Designing a minibinder against N-(5'-phosphoribosyl)anthranilate isomerase

The target, N-(5'-phosphoribosyl)anthranilate isomerase from Planctomycetota: MLFHAKICGVRFKSDIEAVGQAGGDAIGLNFFPPSIRYVRPDEASALSEVARRLEIKCVGVFVNESAESIAQISQQVGLDVIQLHGDETLDDLKLIREATRLPVLRAIKLPTGPLDAETIESKTQPWISAGCDVLLDADAGAAHGGSGKTLDWDSVRQWAERSPEVNWTLAGGLTPENVAVAMQVSGAKSVDTASGAEQPKGTKSRERIAEFLNAALK

The starting design, a 70-residue minibinder: VLSDDDYEEREEAFARLYEEYRRRSGGAFSAREERLFRLFFEQLLEDDDDDDEEAIRRRFNEFARAQGYQ

This is the structural model for those sequences.
């Protein structure tokens, strides 16, 4: 298991300090330029130095980025983990692993309604067999579902019980208000949030970071 | 001020536009091209217009021409 709780999309040293004060063990740095949470690699180097001093892992988030660019950014910034959040293939994974020699966390986008364990297994197993940890994310067409930004946590539990050796992280719409229940229902021991720690969206809130980590880490 | 859902829709539409143009450029942008996209996205998120994806595309093309980019 790579981390217990990740605050994803941090952009400022104060965000990382808030994570450390609340006992968090991971942050996400977003290297996808279209994201409102994007951080330039030269700025991210300073952030990773703060995180390292606080014993916080740095997870780099990439979307459809080349293995060469991922390796350059990873070395420049000092990343601990590579998160693949796009349409990357298993062939892309091979190149990325060879170029970085870092652990890979593969985001798996799942529908927000009930799913059978076989469906979750079919989407996760190729990546698990290739040696990745997986992050389960909600594929929210947010306008279409409205309130359905989260996964069906009982469905995730049923899948996880069939795959007890798998390292996985629960994501998708997690907030200070729901993360404790999400963990209890799903059995998750690793969680991720981005917007749930923000006020307004795109800007981390020290209070929301602390509330999320307190709820997730007890 | 955009709602959380409006942010997500615009972010997703812009991400598709960005990926399309990156593919046309052989998978990489120059620093000038990256700055162009970033500036446009910042303006798009501050705007309270009710644009769909095609309108966003048209606005990007107009913005790029105004910056001397083709």
């Amino acid at each position: 298991m790579l981390f217990h709780a990740k605050i994803c999309g941090v952009r400022f040293k104060s965000d990382i300090e808030a994570v450390g004060q609340a006992g968090g063990d991971a942050i996400g740095l977003n290297f996808f330029p279209p994201s409102i949470r994007y951080v330039r690699p030269d700025e991210a180097s300073a952030l990773s130095e703060v995180a390292r001093r606080l014993e916080i892992k740095c997870v780099g988030v990439f979307v459809n980025e080349s293995a060469e660019s991922i390796a350059q950014i990873s070395q420049q910034v000092g990343l601990d983990v590579i998160q693949l959040h796009g349409d990357e293939t298993l062939d892309d994974l091979k190149l990325i692993r060879e170029a970085t020699r870092l652990p890979v966390l593969r985001a798996i986008k799942l529908p927000t309604g009930p799913l059978d364990a076989e469906t979750i297994e079919s989407k996760t197993q190729p990546w698990i067999s290739a040696g990745c940890d997986v992050l389960l994310d909600a594929d929210a067409g947010a306008a279409h579902g409205g309130s359905g930004k989260t996964l069906d946590w009982d469905s995730v539990r049923q899948w996880a019980e069939r795959s007890p050796e798998v390292n996985w992280t629960l994501a998708g719409g997690l907030t200070p208000e729901n993360v404790a229940v999400a963990m209890q229902v799903s059995g998750a021991k690793s969680v991720d949030t981005a917007s749930g720690a923000e006020q307004p969206k795109g800007t981390k809130s020290r209070e929301r970071i602390a509330e999320f980590l307190n709820a997730a880490l007890k | 001020v955009l709602s959380d859902d409006d942010y997500e829709e615009r972010e997703e539409a812009f991400a598709r536009l960005y990926e399309e143009y990156r593919r046309r450029s052989g998978g990489a942008f120059s620093a000038r091209e990256e700055r162009l996209f970033r500036l446009f996205f910042e303006q798009l998120l501050e705007d309270d217009d009710d644009d769909d994806e095609e309108a966003i595309r048209r606005r990007f093309n107009e913005f790029a021409r105004a910056q001397g980019y083709q």

The site is made of target loops. One stretch runs through Phe32, Pro33, Pro34, Ser35, Ile36, Arg37 and Tyr38, and another carries Val63, Asn64 and Glu65. Ala143, His144, Gly146, Ser147 and Lys201 complete the surface. All structures and outcomes here are computed from predictions of the interface, not measured.

Each candidate is made from the best design so far and compared with it, and edits always refer to the binder. The starting design has no reliable placement on the target.

1. What does E34I, in the binder's second helix, do? Result: the candidate ranks higher, and the edit is kept. The binder now takes a defined position, with its Ile34 against target Pro33. A nonpolar side chain probably suits the proline ring better than a charged glutamate, which is costly to take out of water.

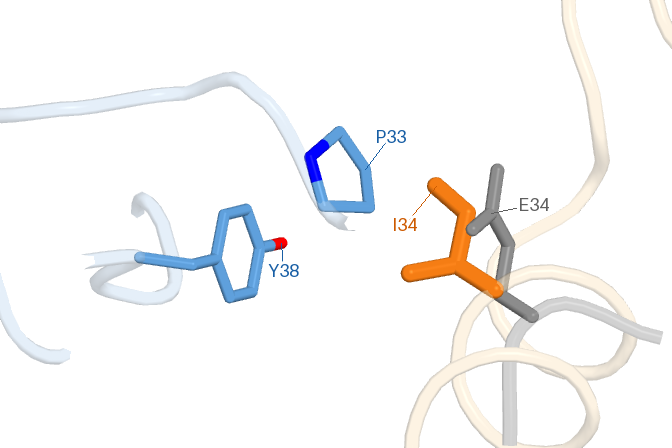
E34I near target Pro33 and Tyr38, with the old side chain gray, the new one orange and target residues blue. Dashes in these pictures mark polar contacts in a single prediction; only those that persist from model to model count as bonds in the text.

2. What if two acids in the first helix trade lengths, through D5E and E8D? Result: predicted binding is improved, and both edits carry forward. The binder shifts. Its Glu5 rests against target Lys149 and hydrogen-bonds to it through the binder backbone, where Asp5 had no steady partner. Binder Asp8 only grazes target Lys201, giving up the salt bridge of Glu8. Neither edit can be credited separately.

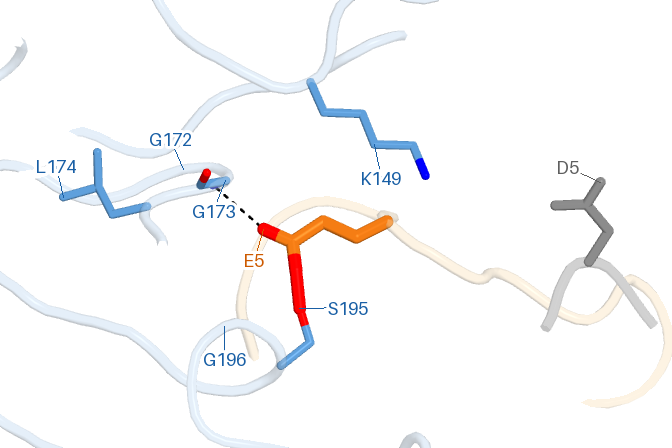
D5E near target Lys149, Gly172 and Ser195, with the old binder laid onto the new pose.

3. How do S3G, E5Y, D6S and E19T fare together? Result: the candidate comes out behind in the prediction. The binder moves, and its Tyr5 finds many partners, including target Cys8, Gln83, His85 and Asp192. However, binder Ser6 loses the hydrogen bond to target Lys201, and binder Thr19 hardly reaches target Phe32 and Asn64, both engaged by Glu19. These losses may outweigh the tyrosine's new contacts.

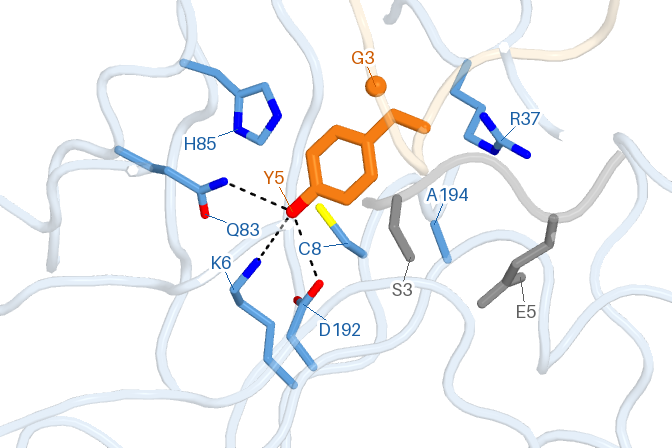
E5Y and S3G near target Cys8, Gln83, His85 and Asp192, with the old binder laid onto the new pose.

4. What comes of exchanging one positive charge for another in the first helix, with R22K? Result: predicted binding is essentially unchanged, and the edit is not adopted. Binder Lys22 keeps the salt bridge to target Glu65 but lacks the arginine's hydrogen bonds to the backbone of target Val63 and Asn64. This suggests that the charge pair matters more than those bonds.

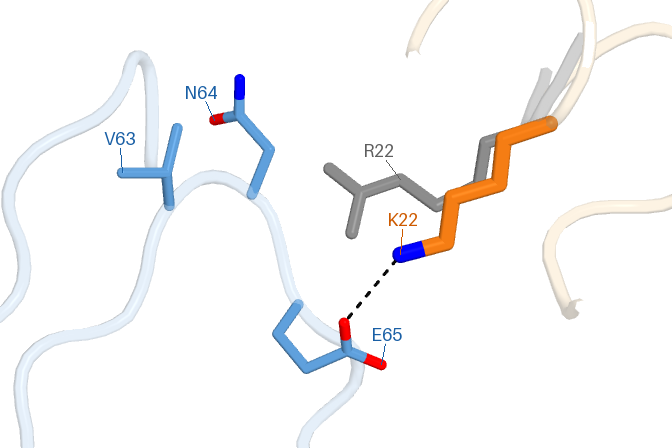
R22K beside target Val63, Asn64 and Glu65.

5. What about E11D in the first helix with R38E in the second? Result: the candidate ranks far lower. It has no dependable binding position. Before the edits, binder Glu11 touches target Ile36 and pairs with Lys201, while binder Arg38 hydrogen-bonds to the backbone of target Pro33 and Ser35. Aspartate has less reach, and glutamate cannot donate hydrogen bonds to backbone carbonyls, so either edit could be responsible.

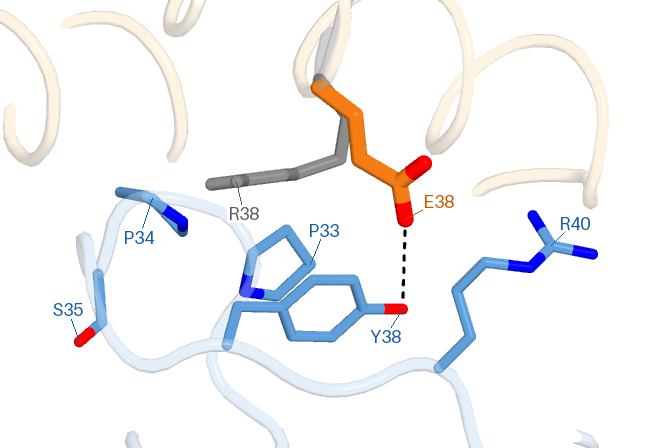
R38E with target Pro33, Ser35, Tyr38 and Arg40.

6. How does an aromatic ring do in the first helix, with E19F? Result: the edit is computed to be unfavorable. Binder Phe19 lies against target Phe32 and Asn64 but cannot make the glutamate's hydrogen bond to Asn64. The binder shifts, gaining contacts at its Val1 while its Ala15 and Tyr18 leave target Phe32. The polar bond may help hold the helix in position.

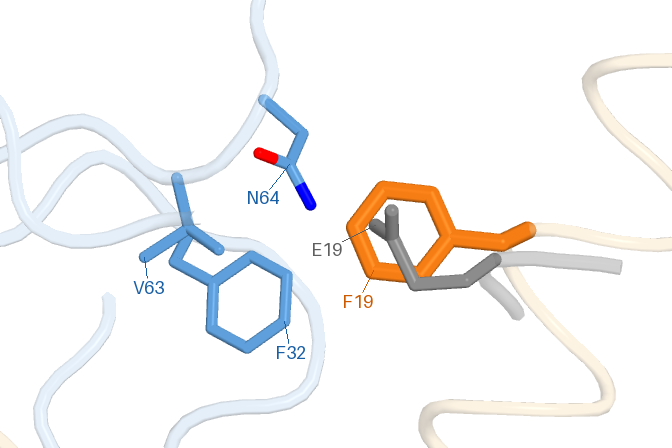
E19F beside target Phe32, Val63 and Asn64.

7. What happens with E11Y? Result: predicted binding is reduced. Binder Tyr11 meets target Pro34, Ser35 and Ala143, hydrogen-bonding to the Ala143 backbone, but the salt bridge to target Lys201 is gone. As the binder moves, its Tyr7 gains contacts and its Phe41 loses target Pro34 and Ile36. The bulky ring seems not to repay the lost charge and the rearrangement.

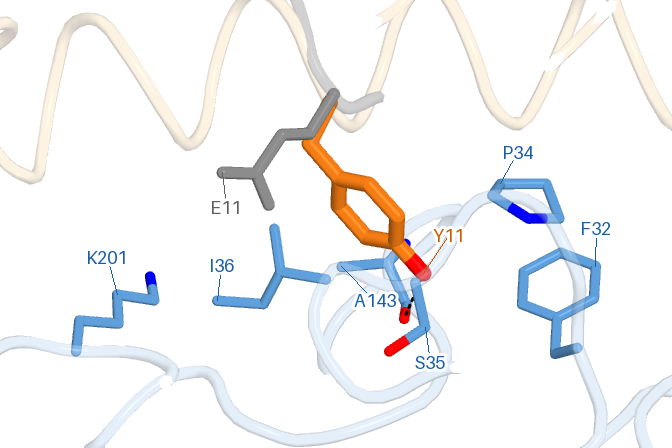
E11Y among target Pro34, Ser35, Ile36, Ala143 and Lys201.

8. Where does E11Q with R22P land? Result: it comes out far behind in the prediction. No reliable placement remains. The edits remove the charges that pair with target Lys201 and Glu65, and proline, lacking a backbone NH, may also distort the first helix. Their shares of the loss cannot be separated.

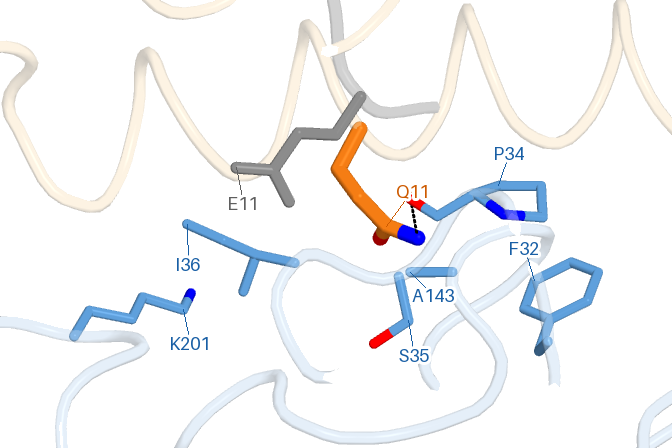
E11Q with target Ser35, Ile36 and Lys201.

9. What is the effect of E12G, F14L, R22K and L45Y together? Result: they are predicted to stabilize the complex, and all four are kept. Binder Leu45 only brushed target Ile36, whereas Tyr45 lies against target Ser35 and Ile36 and hydrogen-bonds to the Pro34 backbone. Binder Lys22 retains target Glu65 and a bond to the Asn64 backbone, while binder Gly12 and Leu14 make only marginal contact. The binder also shifts, so that its Asp4 and Tyr7 engage target Lys201. Tyr45 is a plausible contributor, but no candidate isolates it.

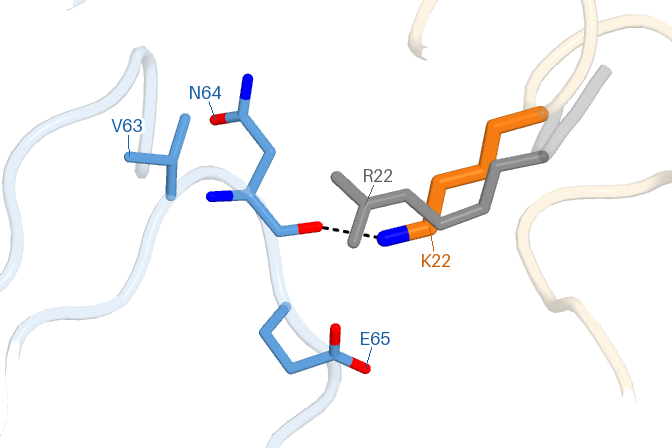
R22K with target Val63, Asn64 and Glu65.

10. How about D4Y, Y7I, G12W and R38I? Result: the candidate ranks lower. Binder Ile38 still touches target Tyr38 but cannot make the arginine's hydrogen bonds to the loop backbone. In the shifted complex, binder Tyr4 sits at target His85 instead of Lys201, while binder Ile7 and Trp12 scarcely meet the target. Losing Arg38 is one likely cost among several.

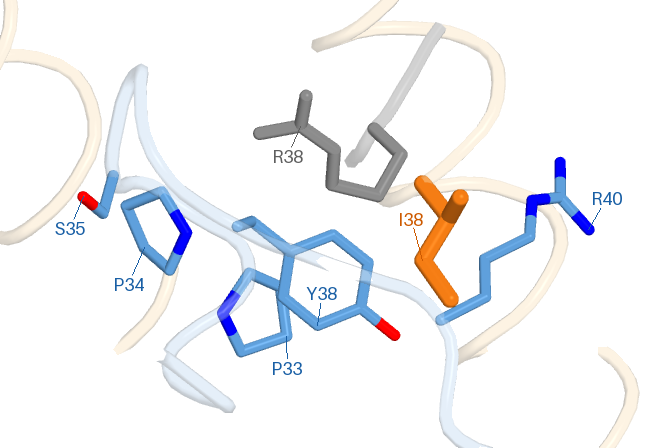
R38I beside target Pro33, Ser35 and Tyr38.

11. What does Y7L do on its own? Result: the edit is computed to be favorable and joins the best design so far. Binder Leu7 contacts target Ile36 and Lys201, just as the tyrosine did, and binder Asp4 loses its backbone hydrogen bond to Lys201. Leucine may fit these aliphatic side chains more comfortably, although the contacts alone do not explain the gain.

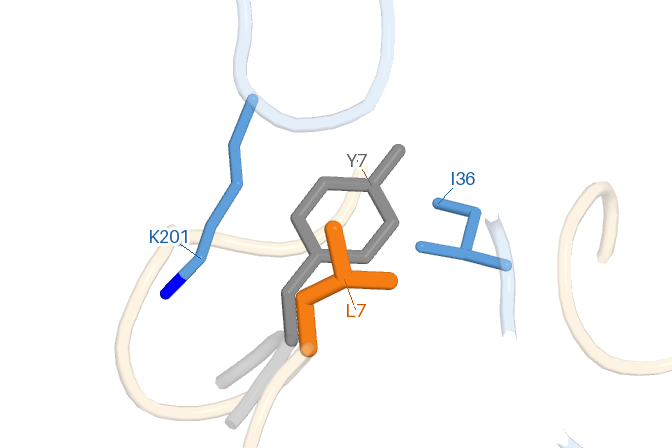
Y7L beside target Ile36 and Lys201.

12. What follows from V1G and Y69L, at the binder's two ends? Result: the candidate comes out ahead in the prediction, and both edits stay. Neither position has a steady target contact before or after, so the interface offers no direct explanation.

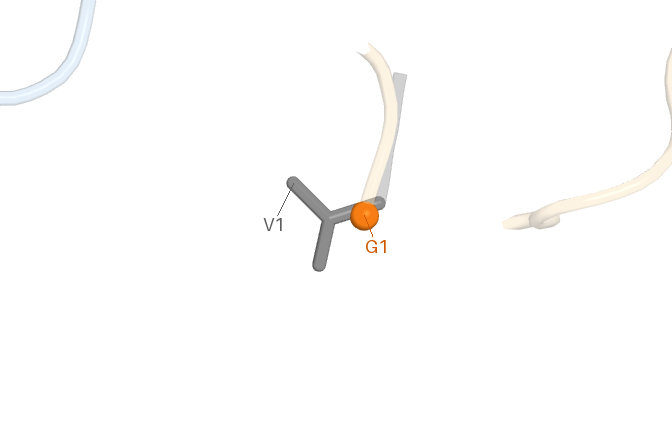
V1G, with no target residue close enough to be drawn.

13. How does E19F fare in this changed background? Result: it is predicted to destabilize the complex. Binder Glu19 now hydrogen-bonds to both Asn64 and His144 of the target while resting on Phe32. Phenylalanine touches target Phe32, Val63 and Asn64 but makes neither bond, which suggests that this spot favors a polar tip over extra nonpolar surface.

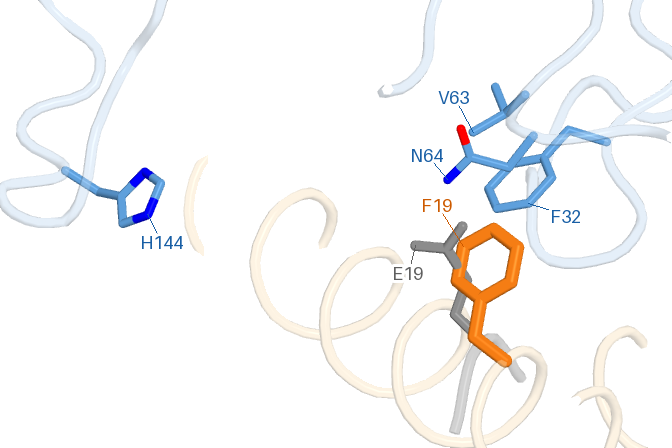
E19F among target Phe32, Val63, Asn64 and His144.

14. What do D8S and Y18I, both in the first helix, bring? Result: predicted binding is greatly reduced. The binder no longer settles reliably on the target. In the best design so far, its Asp8 forms a salt bridge with target Lys201, and its Tyr18 spans target Phe32, Pro33 and Pro34. Serine lacks the charge and isoleucine the broad ring, and either loss may matter.

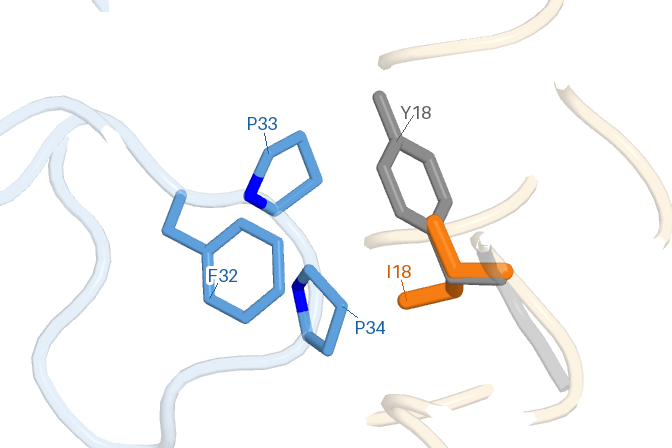
Y18I near target Phe32, Pro33 and Pro34, with the candidate laid onto the earlier design's pose.

15. What if E19F comes with D47Q, in a binder loop? Result: the candidate ranks far lower. Binder Phe19 again forfeits the bonds to target Asn64 and His144. The binder also moves, taking its Leu7 off target Ile36 and breaking the bond from its Lys22 to the target Asn64 backbone. D47Q appears to deepen the loss seen with E19F alone, presumably indirectly, since position 47 has no steady target contact.

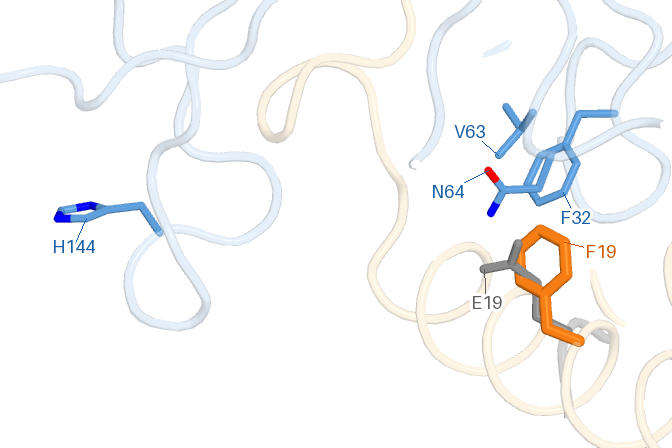
E19F with target Phe32, Val63, Asn64 and His144.

16. What does removing a hydroxyl from the first helix, with Y21F, do? Result: the candidate comes out about level in the prediction, and Tyr21 stays. Neither ring contacts the target consistently, which fits the lack of effect.

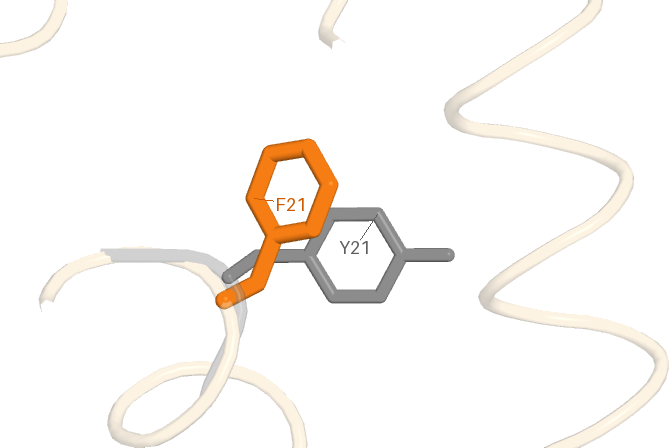
Y21F, with no target residue near enough to be drawn.

17. How do D4I, E11K, A15G and R38E play out? Result: the set is computed to be strongly unfavorable. It leaves no trustworthy placement. Beforehand, binder Asp4 touches target Lys201 and binder Ala15 touches target Phe32, while binder Glu11 and Arg38 hydrogen-bond to the target loop around Ser35. The two charge reversals could disrupt those bonds, and glycine may loosen the helix, but no single cause is isolated.

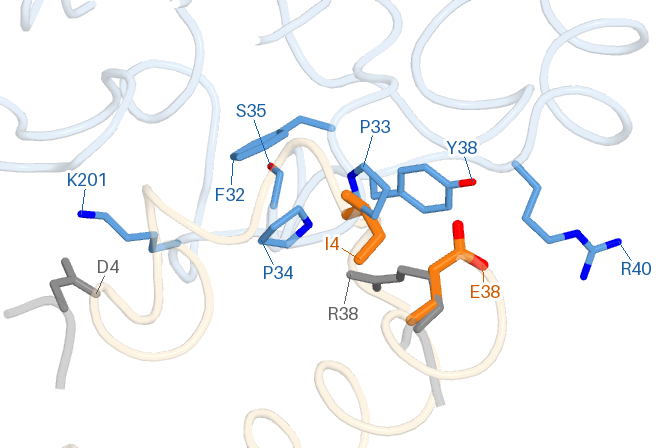
R38E and D4I near target Pro33, Ser35, Tyr38 and Lys201, with the candidate laid onto the earlier design's pose.

18. What if E19F is paired with the loop edit D52S? Result: the pair is predicted to destabilize the complex greatly. Binder Phe19 trades the bonds to target Asn64 and His144 for nonpolar contact, and the binder shifts. Its Leu7 leaves target Ile36, and its Lys22 loses the target Asn64 backbone. Position 52 has no steady target partner, so its own contacts do not explain the larger drop.

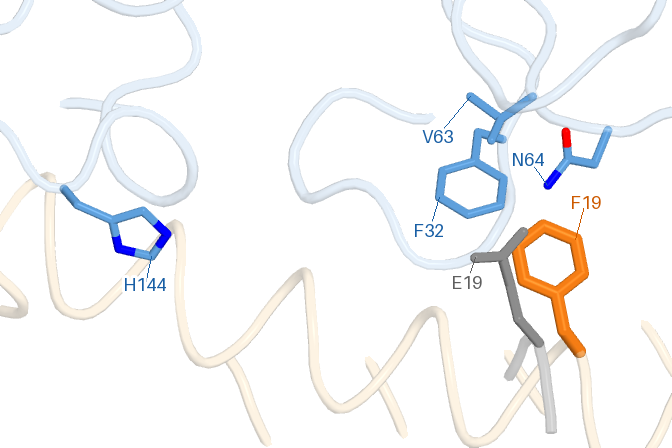
E19F beside target Phe32, Val63, Asn64 and His144.

The best design overall is candidate 12, which ranks far higher than the start and has a confidently predicted interface. It carries V1G, D5E, Y7L, E8D, E12G, F14L, R22K, E34I, L45Y and Y69L.

Its sequence: GLSDEDLDEREGALARLYEEYKRRSGGAFSAREIRLFRLFFEQLYEDDDDDDEEAIRRRFNEFARAQGLQ

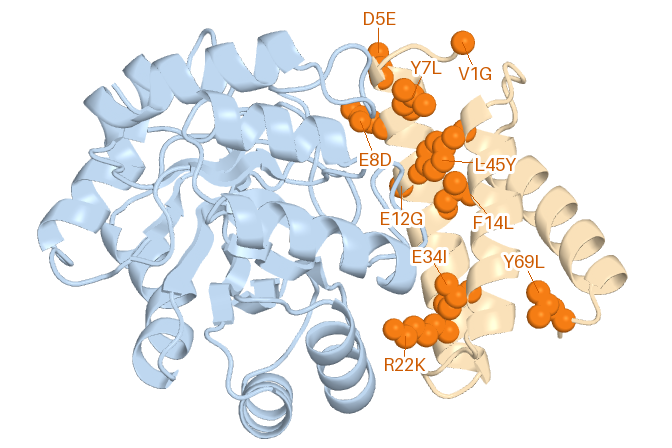
The whole final complex, with the target pale blue, the binder pale orange and side chains that differ from the start as orange spheres.

What, then, does this target want? The predictions favor two helices that cover the target loop from Phe32 to Tyr38 with nonpolar surface. Binder Ala15 and Tyr18 meet target Phe32; binder Tyr18, Ile34 and Phe41 cover the target's prolines; and binder Leu7 and Tyr45 reach target Ile36. Single edits support the aliphatic side chains at positions 7 and 34, while the rest are inferred from contacts and combined edits.

Around that patch, the predictions favor matched polar groups. Binder Glu11, Arg38 and Tyr45 hydrogen-bond to the same loop, largely to its backbone. Binder Glu19 links target Asn64 and His144, an acid at binder position 8 pairs with target Lys201, and either lysine or arginine at binder position 22 pairs with target Glu65.

The clearest things to avoid are phenylalanine at binder position 19 and tyrosine at 11, each of which ranks lower alone despite making new contacts. Combinations that remove binder Arg38 or Tyr18, or put proline at 22, also fall behind. On these loops, the predictions favor adding nonpolar contact where it leaves the main polar pairings intact.